# A nanobody against an Fe-S metabolism associated domain-containing protein, swap by swap

The surface this nanobody covered on its target, an Fe-S metabolism associated domain-containing protein, was mostly helical, with adjoining loops and a mix of oily, polar and charged side chains.

Target sequence: MNKWPNKIQEIIDEFSDALDQMERYEMLFEYAEEIDELDKSEWTNKTRVVGCQSEAHVLIEFGENGFHLRGSSDSQIIQGLMAITAIALEGLTPEEVTGFSPNFVSEMKVLETLTPNRANGFLNMFMRIQDDAREMLG

Starting nanobody: EVQLVESGGGLVQPGGSLTLSCAASGSISSIIAMAWYRQAPGKKRELVAGIPNNGDTTYMDSVKGRFTISRDNAKNSVYLQMNSLRAEDTAVYYCAADSDSRPKSGYWGQGTLVTVSS

Folding the sequences together gives this model.
């Protein structure tokens, strides 16, 4: 079985070892504060994640240091998952991003506690990030 | 914004019962969980019971089987039924709500004192 990168494996362990879902929500909200935020003045139709019931925006970059994500959402849950996704994918190549599994959210014991709308919103956000990376492959 | 209004605290004898109530108002559609916390003098605030909108209720070990958290969605209220009370349950009890809305994620009531005479 393929090993997760150290940064995301540490987060998976932290969440899976949490006492209960209340603690997992608190942890997720703390991560939501850490994202490289896309200010509301920077929101456009191009940054908007389609298929997310919450207002969510992503902007990815592939520079000298690989993948970087800026983003924001009016949902604490989506923002927290976005922040963790940003950590998981930081520095990766477009090929690595398009091949990356979103299953880390299930291993965190968070995905199964989301409403269908929030779970779908996250997965649409993740697929949008992968689509953007795929365009870089040309 | 969410407001939480607590009621039901007081003095009870050991072995007695008490029901705490917490009514939520304001921007309540964003609430994803409600909980009761308590803080005894000289101790850290601790989660007593939690009721997420989606997922199982949770209880600290020392109250399992004695306390029951429940919710009345029609009244936007959460309750803590406390049975078989012990002296160590003496504390200020706080209602809390976790919100999915940014920027503020958490709300607290003012607290209600529960005293169980030893």
């Amino acid at each position: 079985m393929n090993k997760w990168p150290n940064k995301i494996q540490e987060i998976i362990d932290e969440f899976s070892d949490a006492l209960d879902q209340m603690e997992r929500y608190e942890m997720l909200f703390e991560y939501a504060e850490e994202i490289d935020e896309l200010d509301k003045s920077e929101w456009t139709n191009k940054t908007r994640v389609v298929g997310c019931q919450s207002e969510a925006h992503v902007l990815i970059e592939f520079g000298e240091n690989g993948f970087h994500l800026r983003g924001s959402s009016d949902s604490q849950i989506i923002q927290g998952l976005m922040a963790i996704t940003a950590i998981a994918l930081e520095g990766l190549t477009p090929e690595e991003v398009t091949g990356f599994s979103p299953n880390f959210v299930s291993e965190m014991k968070v995905l199964e506690t989301l409403t269908p709308n929030r779970a779908n919103g996250f997965l649409n956000m993740f697929m949008r990030i992968q689509d953007d990376a795929r365009e870089m492959l040309g | 914004e969410v407001q939480l209004v607590e009621s039901g605290g007081g003095l009870v004898q050991p072995g007695g019962s008490l029901t705490l109530s917490c009514a939520a108002s304001g921007s309540i559609s964003s609430i994803i969980a409600m909980a009761w916390y308590r803080q005894a003098p000289g101790k850290k605030r601790e989660l007593v019971a939690g009721i997420p909108n989606n997922g199982d209720t949770t209880y600290m070990d020392s109250v399992k089987g004695r306390f029951t958290i429940s919710r009345d969605n029609a009244k936007n209220s959460v309750y803590l039924q406390m049975n078989s009370l012990r002296a160590e349950d003496t504390a200020v009890y706080y209602c809390a709500a976790d919100s999915d809305s940014r920027p503020k994620s958490g709300y607290w009531g003012q607290g209600t004192l529960v005293t169980v005479s030893s």

All structures and binding effects here came from computation rather than measurement. Residues are numbered sequentially along each chain, not by an antibody scheme. Each step made its swaps on the template, the best design up to that point.

## Step 1: G50F/D100E

G50F/D100E appeared to impair predicted binding severely. In the binder's CDR3 loop, Asp100 had hydrogen-bonded to target Ser75 and the backbone of Gln76 and Ile77, and formed a salt bridge with Arg118. Gly50, in CDR2, had only grazed target Met22. The variant had no reliable pose. Glutamate's extra carbon may have overshot the polar site, or phenylalanine may have lacked room.

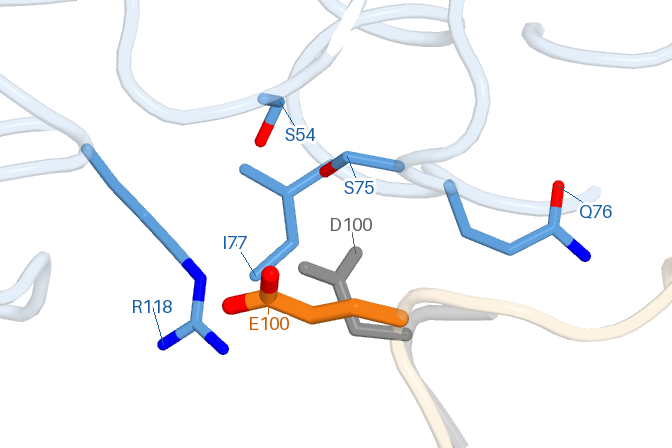
D100E is laid onto the template's pose, with the old side chain gray, the new one orange, and target residues including Ser75, Gln76 and Arg118 blue. Here and below, any dashes link polar atoms that lie close in one sampled model; the text goes by what most predictions agree on, which may be fewer bonds.

## Step 2: A33R/S99R

As a result of A33R/S99R, predicted affinity fell sharply. Ala33, in CDR1, had rested against target Met22, while CDR3's Ser99 had brushed target Phe29 and Gln76. No convincing complex emerged, perhaps because long, charged arginines suited these largely oily surroundings poorly.

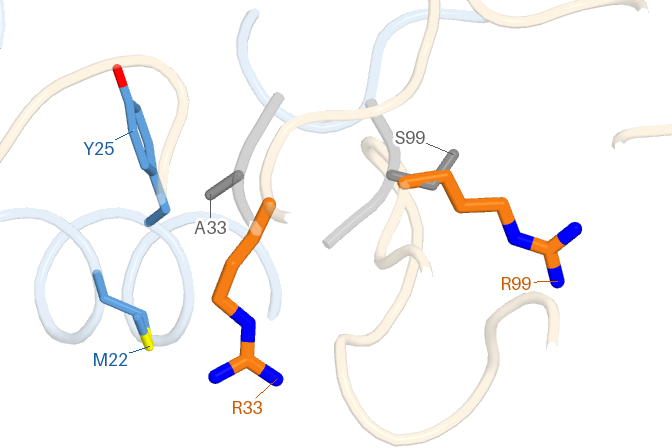
A33R/S99R is shown with target Met22 and Tyr25.

## Step 3: S99D/P103R/S105P

Between S99D/P103R/S105P and the template, the predicted binding advantage went to the template by far. Binder Ser99 and Ser105 had only skimmed the target, and Pro103 had made no lasting contact, so lost contacts do not explain why the pose became uncertain. Removing one proline and adding another could have reshaped CDR3.

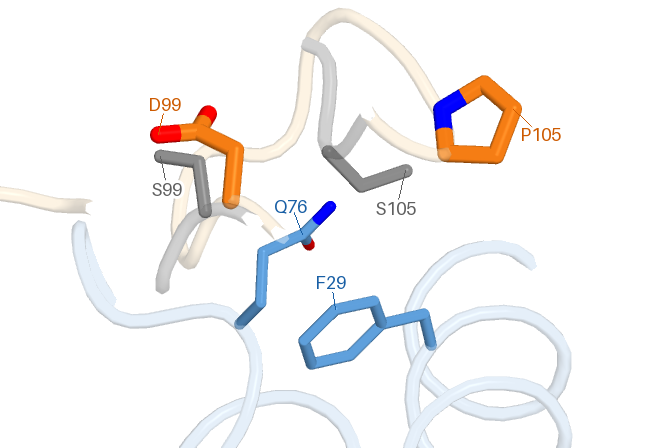
S105P and S99D are laid onto the template's pose beside target Phe29 and Gln76.

## Step 4: P52G/D100Y

Following P52G/D100Y, the nanobody was predicted to bind much more weakly. CDR2's Pro52 had leaned on target Met22, and glycine has no side chain to offer in its place. Tyrosine at binder position 100 removed the charge that had paired with target Arg118. Either change could explain why the variant found no dependable placement.

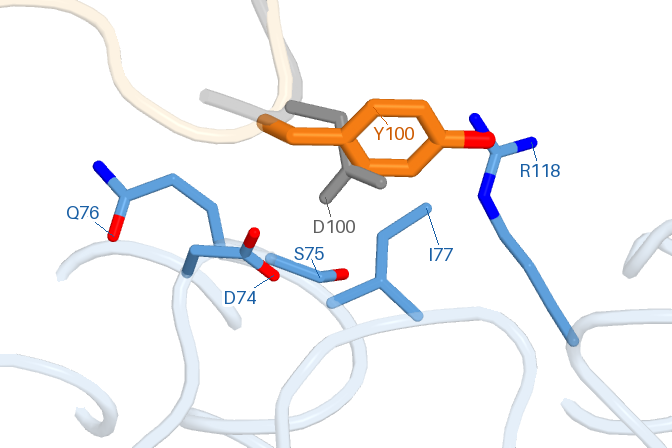
D100Y is overlaid on the template's pose near target Ser75, Gln76, Ile77 and Arg118.

## Step 5: G50V/D100T

The G50V/D100T variant's computed affinity sank far below the template's. Threonine can hydrogen-bond, but it could not replace Asp100's salt bridge to target Arg118, and valine added branched bulk near target Met22. The pose was again unresolved, and the starting design remained the template.

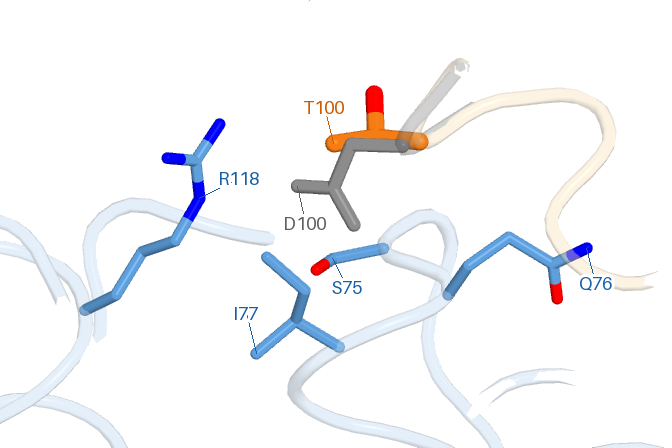
D100T is placed on the template's pose among target Ser75, Gln76, Ile77 and Arg118.

## Step 6: N54I/T58F

N54I/T58F appeared to improve predicted binding, and the variant became the template. In CDR2, Asn54's hydrogen bond to the backbone of target Leu114 gave way to Ile54 lying against target Thr113 and Thr115, whose methyl groups may have suited it. Phe58 touched target Asp20, as threonine had. Elsewhere, binder Asp98 now met target Phe29, and the backbone of binder Pro103 hydrogen-bonded to target Gln76. Neither swap could be credited alone.

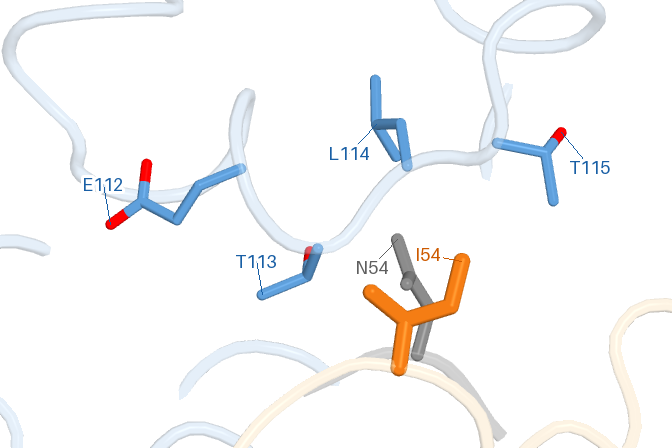
N54I is shown beside target Thr113, Leu114 and Thr115.

## Step 7: I32L/S105Y

With I32L/S105Y, expected affinity decreased steeply. CDR1's Ile32 had nestled among target Tyr25, Phe29 and Ile77, and Ser105 by now sat against target Phe29 and Gln76. The variant could not be placed with confidence. Leucine is similarly oily but branches differently, and tyrosine is far larger than serine, so poor shape fit was a plausible cause.

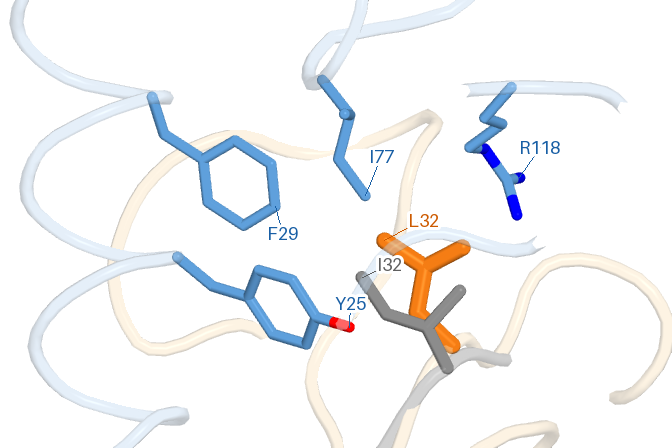
I32L is drawn with target Tyr25, Phe29 and Ile77.

## Step 8: I54E/P103L

Against I54E/P103L, the template held a large advantage in modelled binding. Glutamate put a charge where Ile54 had met target Thr113 and Thr115. Leucine removed the proline ring, which may have positioned binder residue 103 for its backbone bond to target Gln76. No trustworthy pose was available to distinguish these explanations.

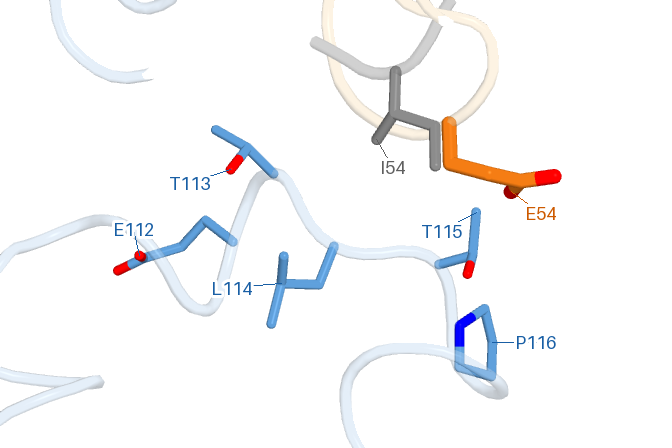
I54E appears alongside target Glu112 through Pro116.

## Step 9: I54N/D98F/G106I

Following I54N/D98F/G106I, the nanobody was predicted to bind more strongly, and all three swaps were carried forward. In CDR3, Asp98 had touched only target Phe29, whereas Phe98 spread across target Met22, Tyr25, Glu26 and Phe29. Ile106 also reached target Phe29, where glycine had made no steady contact, and the restored Asn54 lay against target Thr113. Fuller cover of the hydrophobic patch likely helped, as may removing an acid near target Glu26, though no swap was tested alone.

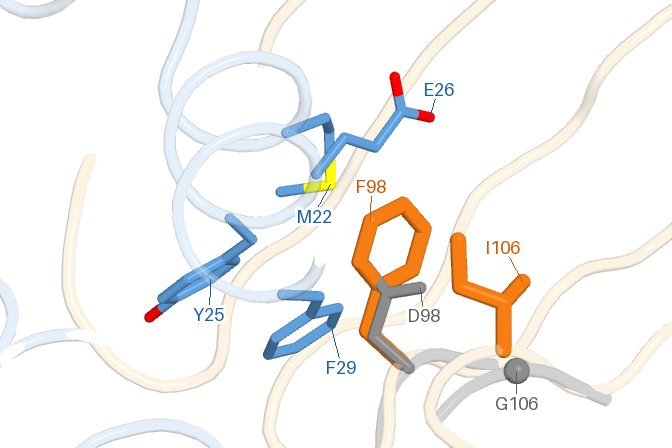
D98F and G106I are shown with target Met22, Tyr25, Glu26 and Phe29.

## Step 10: S105T/I106M

The S105T/I106M variant's predicted affinity dropped far below the template's. Thr105 kept serine's contacts with target Phe29 and Gln76, but Met106 left target Phe29 and merely grazed Glu26. Binder Phe98 also lost target Phe29, and framework Tyr37 lost its hydrogen bond to target Glu26. Binder Arg102 gained a bond to target Gln79 but slipped off Ser75. Two modest swaps seemed to have loosened the surrounding fit.

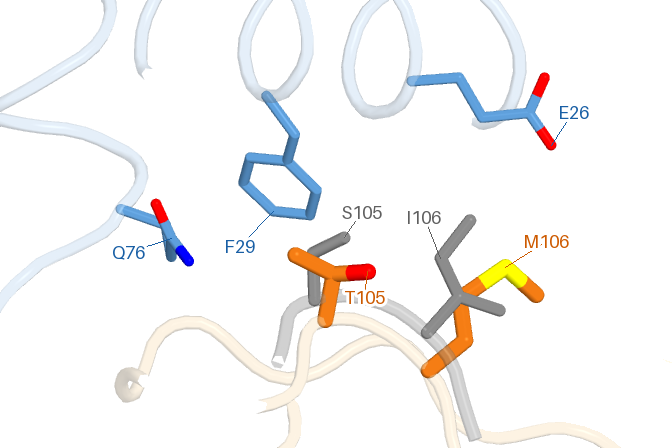
S105T/I106M is drawn with target Glu26, Phe29 and Gln76.

## Step 11: F98L/R102L

F98L/R102L appeared to weaken modelled binding greatly. CDR3's Arg102 had formed a salt bridge with target Glu37, hydrogen-bonded to the backbone of Ser73 and Asp74, and lain along Ser75, Gln76 and Gln79. Leucine offers no charge or side-chain hydrogen bonds, and at binder position 98 it presents less surface than phenylalanine. Either loss might account for the lack of a settled pose.

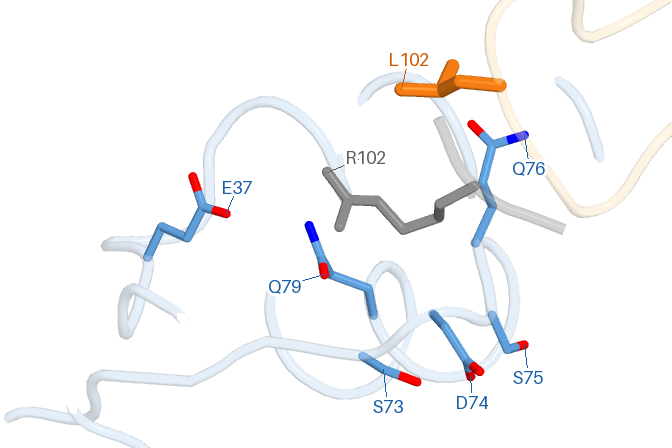
R102L is shown with target Glu37, Ser73 through Gln76, and Gln79.

## Step 12: N54W/K104T

After N54W/K104T, predicted affinity roughly held, and the template was kept. Trp54 retained asparagine's contact with target Thr113, adding Pro116 and a hydrogen bond to the backbone of Glu112. CDR3's Thr104, like lysine before it, only brushed target Gln76. The extra contacts brought no net benefit, suggesting that this part of the interface contributed little.

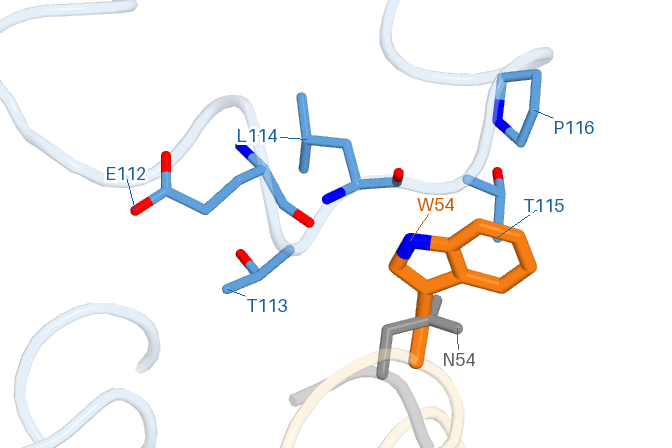
N54W is drawn near target Glu112, Thr113 and Pro116.

## Step 13: F98E/D100E/S101M

Comparing F98E/D100E/S101M with the template, predicted binding heavily favored the template. No credible pose remained. Glu98 would have brought a negative charge to the oily patch beside target Glu26, and Glu100 again lengthened the acid facing target Arg118. Binder Ser101 had scarcely touched target Asp74 and Gln76, leaving methionine's role unclear.

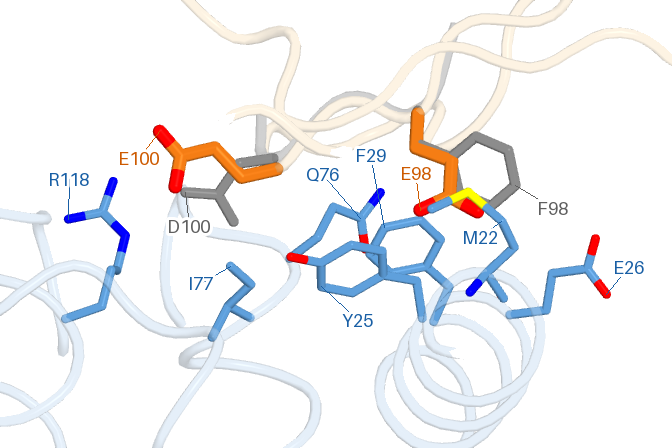
D100E and F98E are laid onto the template's pose with target residues including Tyr25, Glu26, Phe29 and Arg118.

## Step 14: N54T/R102Y

Following N54T/R102Y, the nanobody was expected to bind far more weakly. Thr54 traded packing on target Thr113 for hydrogen bonds to that residue's backbone and to target Gln21. Tyr102 only skimmed target Asp74 and Gln76, without arginine's salt bridge or hydrogen bonds, and binder Pro103 and Ser105 both lost hold of target Gln76. Losing arginine was the likelier cause, since neighboring contacts failed with it.

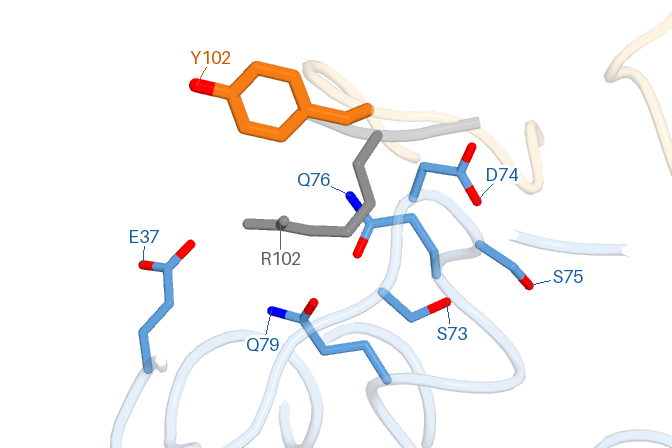
R102Y appears with target residues including Glu37, Asp74 and Gln76.

## Step 15: F58S/S105G

The F58S/S105G variant's predicted affinity rose above the template's, and both swaps were kept. Ser58 stayed against target Asp20 and added a hydrogen bond that phenylalanine's ring could not make. Gly105 touched target Phe29 and Gln76 more lightly than serine had.

Binder Arg102 gained a salt bridge with target Glu33 and hydrogen bonds to Gln76 and Gln79 while releasing Ser73, and binder Asn54 left target Thr113. Glycine's flexibility may have let CDR3 settle, although the two swaps' shares could not be separated.

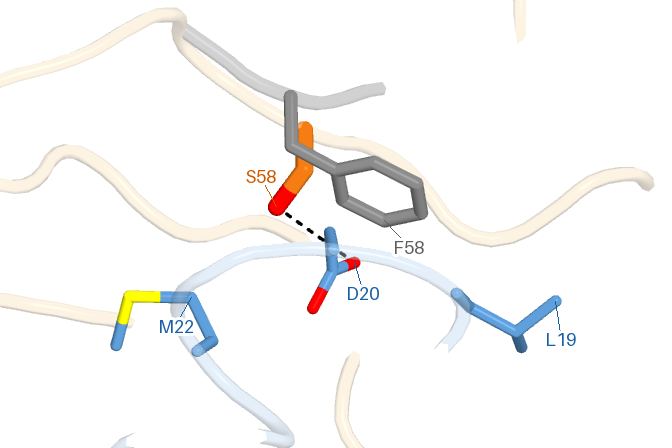
F58S is shown with target Leu19, Asp20 and Met22.

## Step 16: I32L/A33W/P103Y

I32L/A33W/P103Y appeared to impair computed binding badly. Binder Ile32 had fitted against target Tyr25, Phe29 and Ile77, and Ala33 against target Met22 and Tyr25, probably leaving little room for tryptophan. Tyrosine replaced the proline whose backbone had bonded to target Gln76. The variant had no well-defined pose, and the template stood.

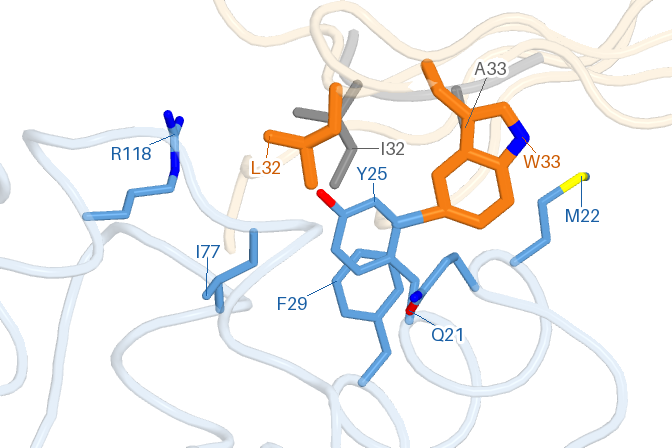
I32L and A33W are drawn with target residues including Met22, Tyr25, Phe29 and Ile77.

## The best design and what the target wants

The best design came from step 15. It differed from the start by T58S/D98F/S105G/G106I, ranked far above it in predicted binding, and had a confidently modelled interface.

Final nanobody: EVQLVESGGGLVQPGGSLTLSCAASGSISSIIAMAWYRQAPGKKRELVAGIPNNGDTSYMDSVKGRFTISRDNAKNSVYLQMNSLRAEDTAVYYCAAFSDSRPKGIYWGQGTLVTVSS

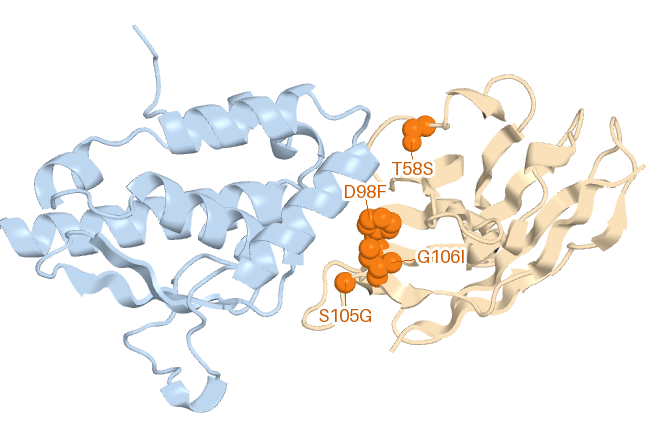
The whole final complex shows the target in pale blue and the binder in pale orange, with side chains that differ from the start as orange spheres.

The predictions favored close-fitting hydrophobic cover over target Met22, Tyr25 and Phe29. On the binder, that meant an aromatic ring at 98, isoleucines at 32 and 106, a small alanine at 33, and framework Leu47.

They also favored a short acid at binder position 100, facing target Ser75 through Ile77 and Arg118, and an arginine at binder position 102, reaching target Glu33 and Glu37. Binder Tyr37, Ser58 and Pro103 added hydrogen bonds to target Glu26, Asp20 and Gln76, respectively. Binder positions 54 and 58 accepted quite different side chains, while 105 fared best small.

Variants were disfavored when they replaced binder Ile32, Asp100, Arg102 or Pro103, gave up Phe98 or Ile106, or added bulk at 33, 50 or 105. Because every swap traveled with others, each of these preferences remained an inference.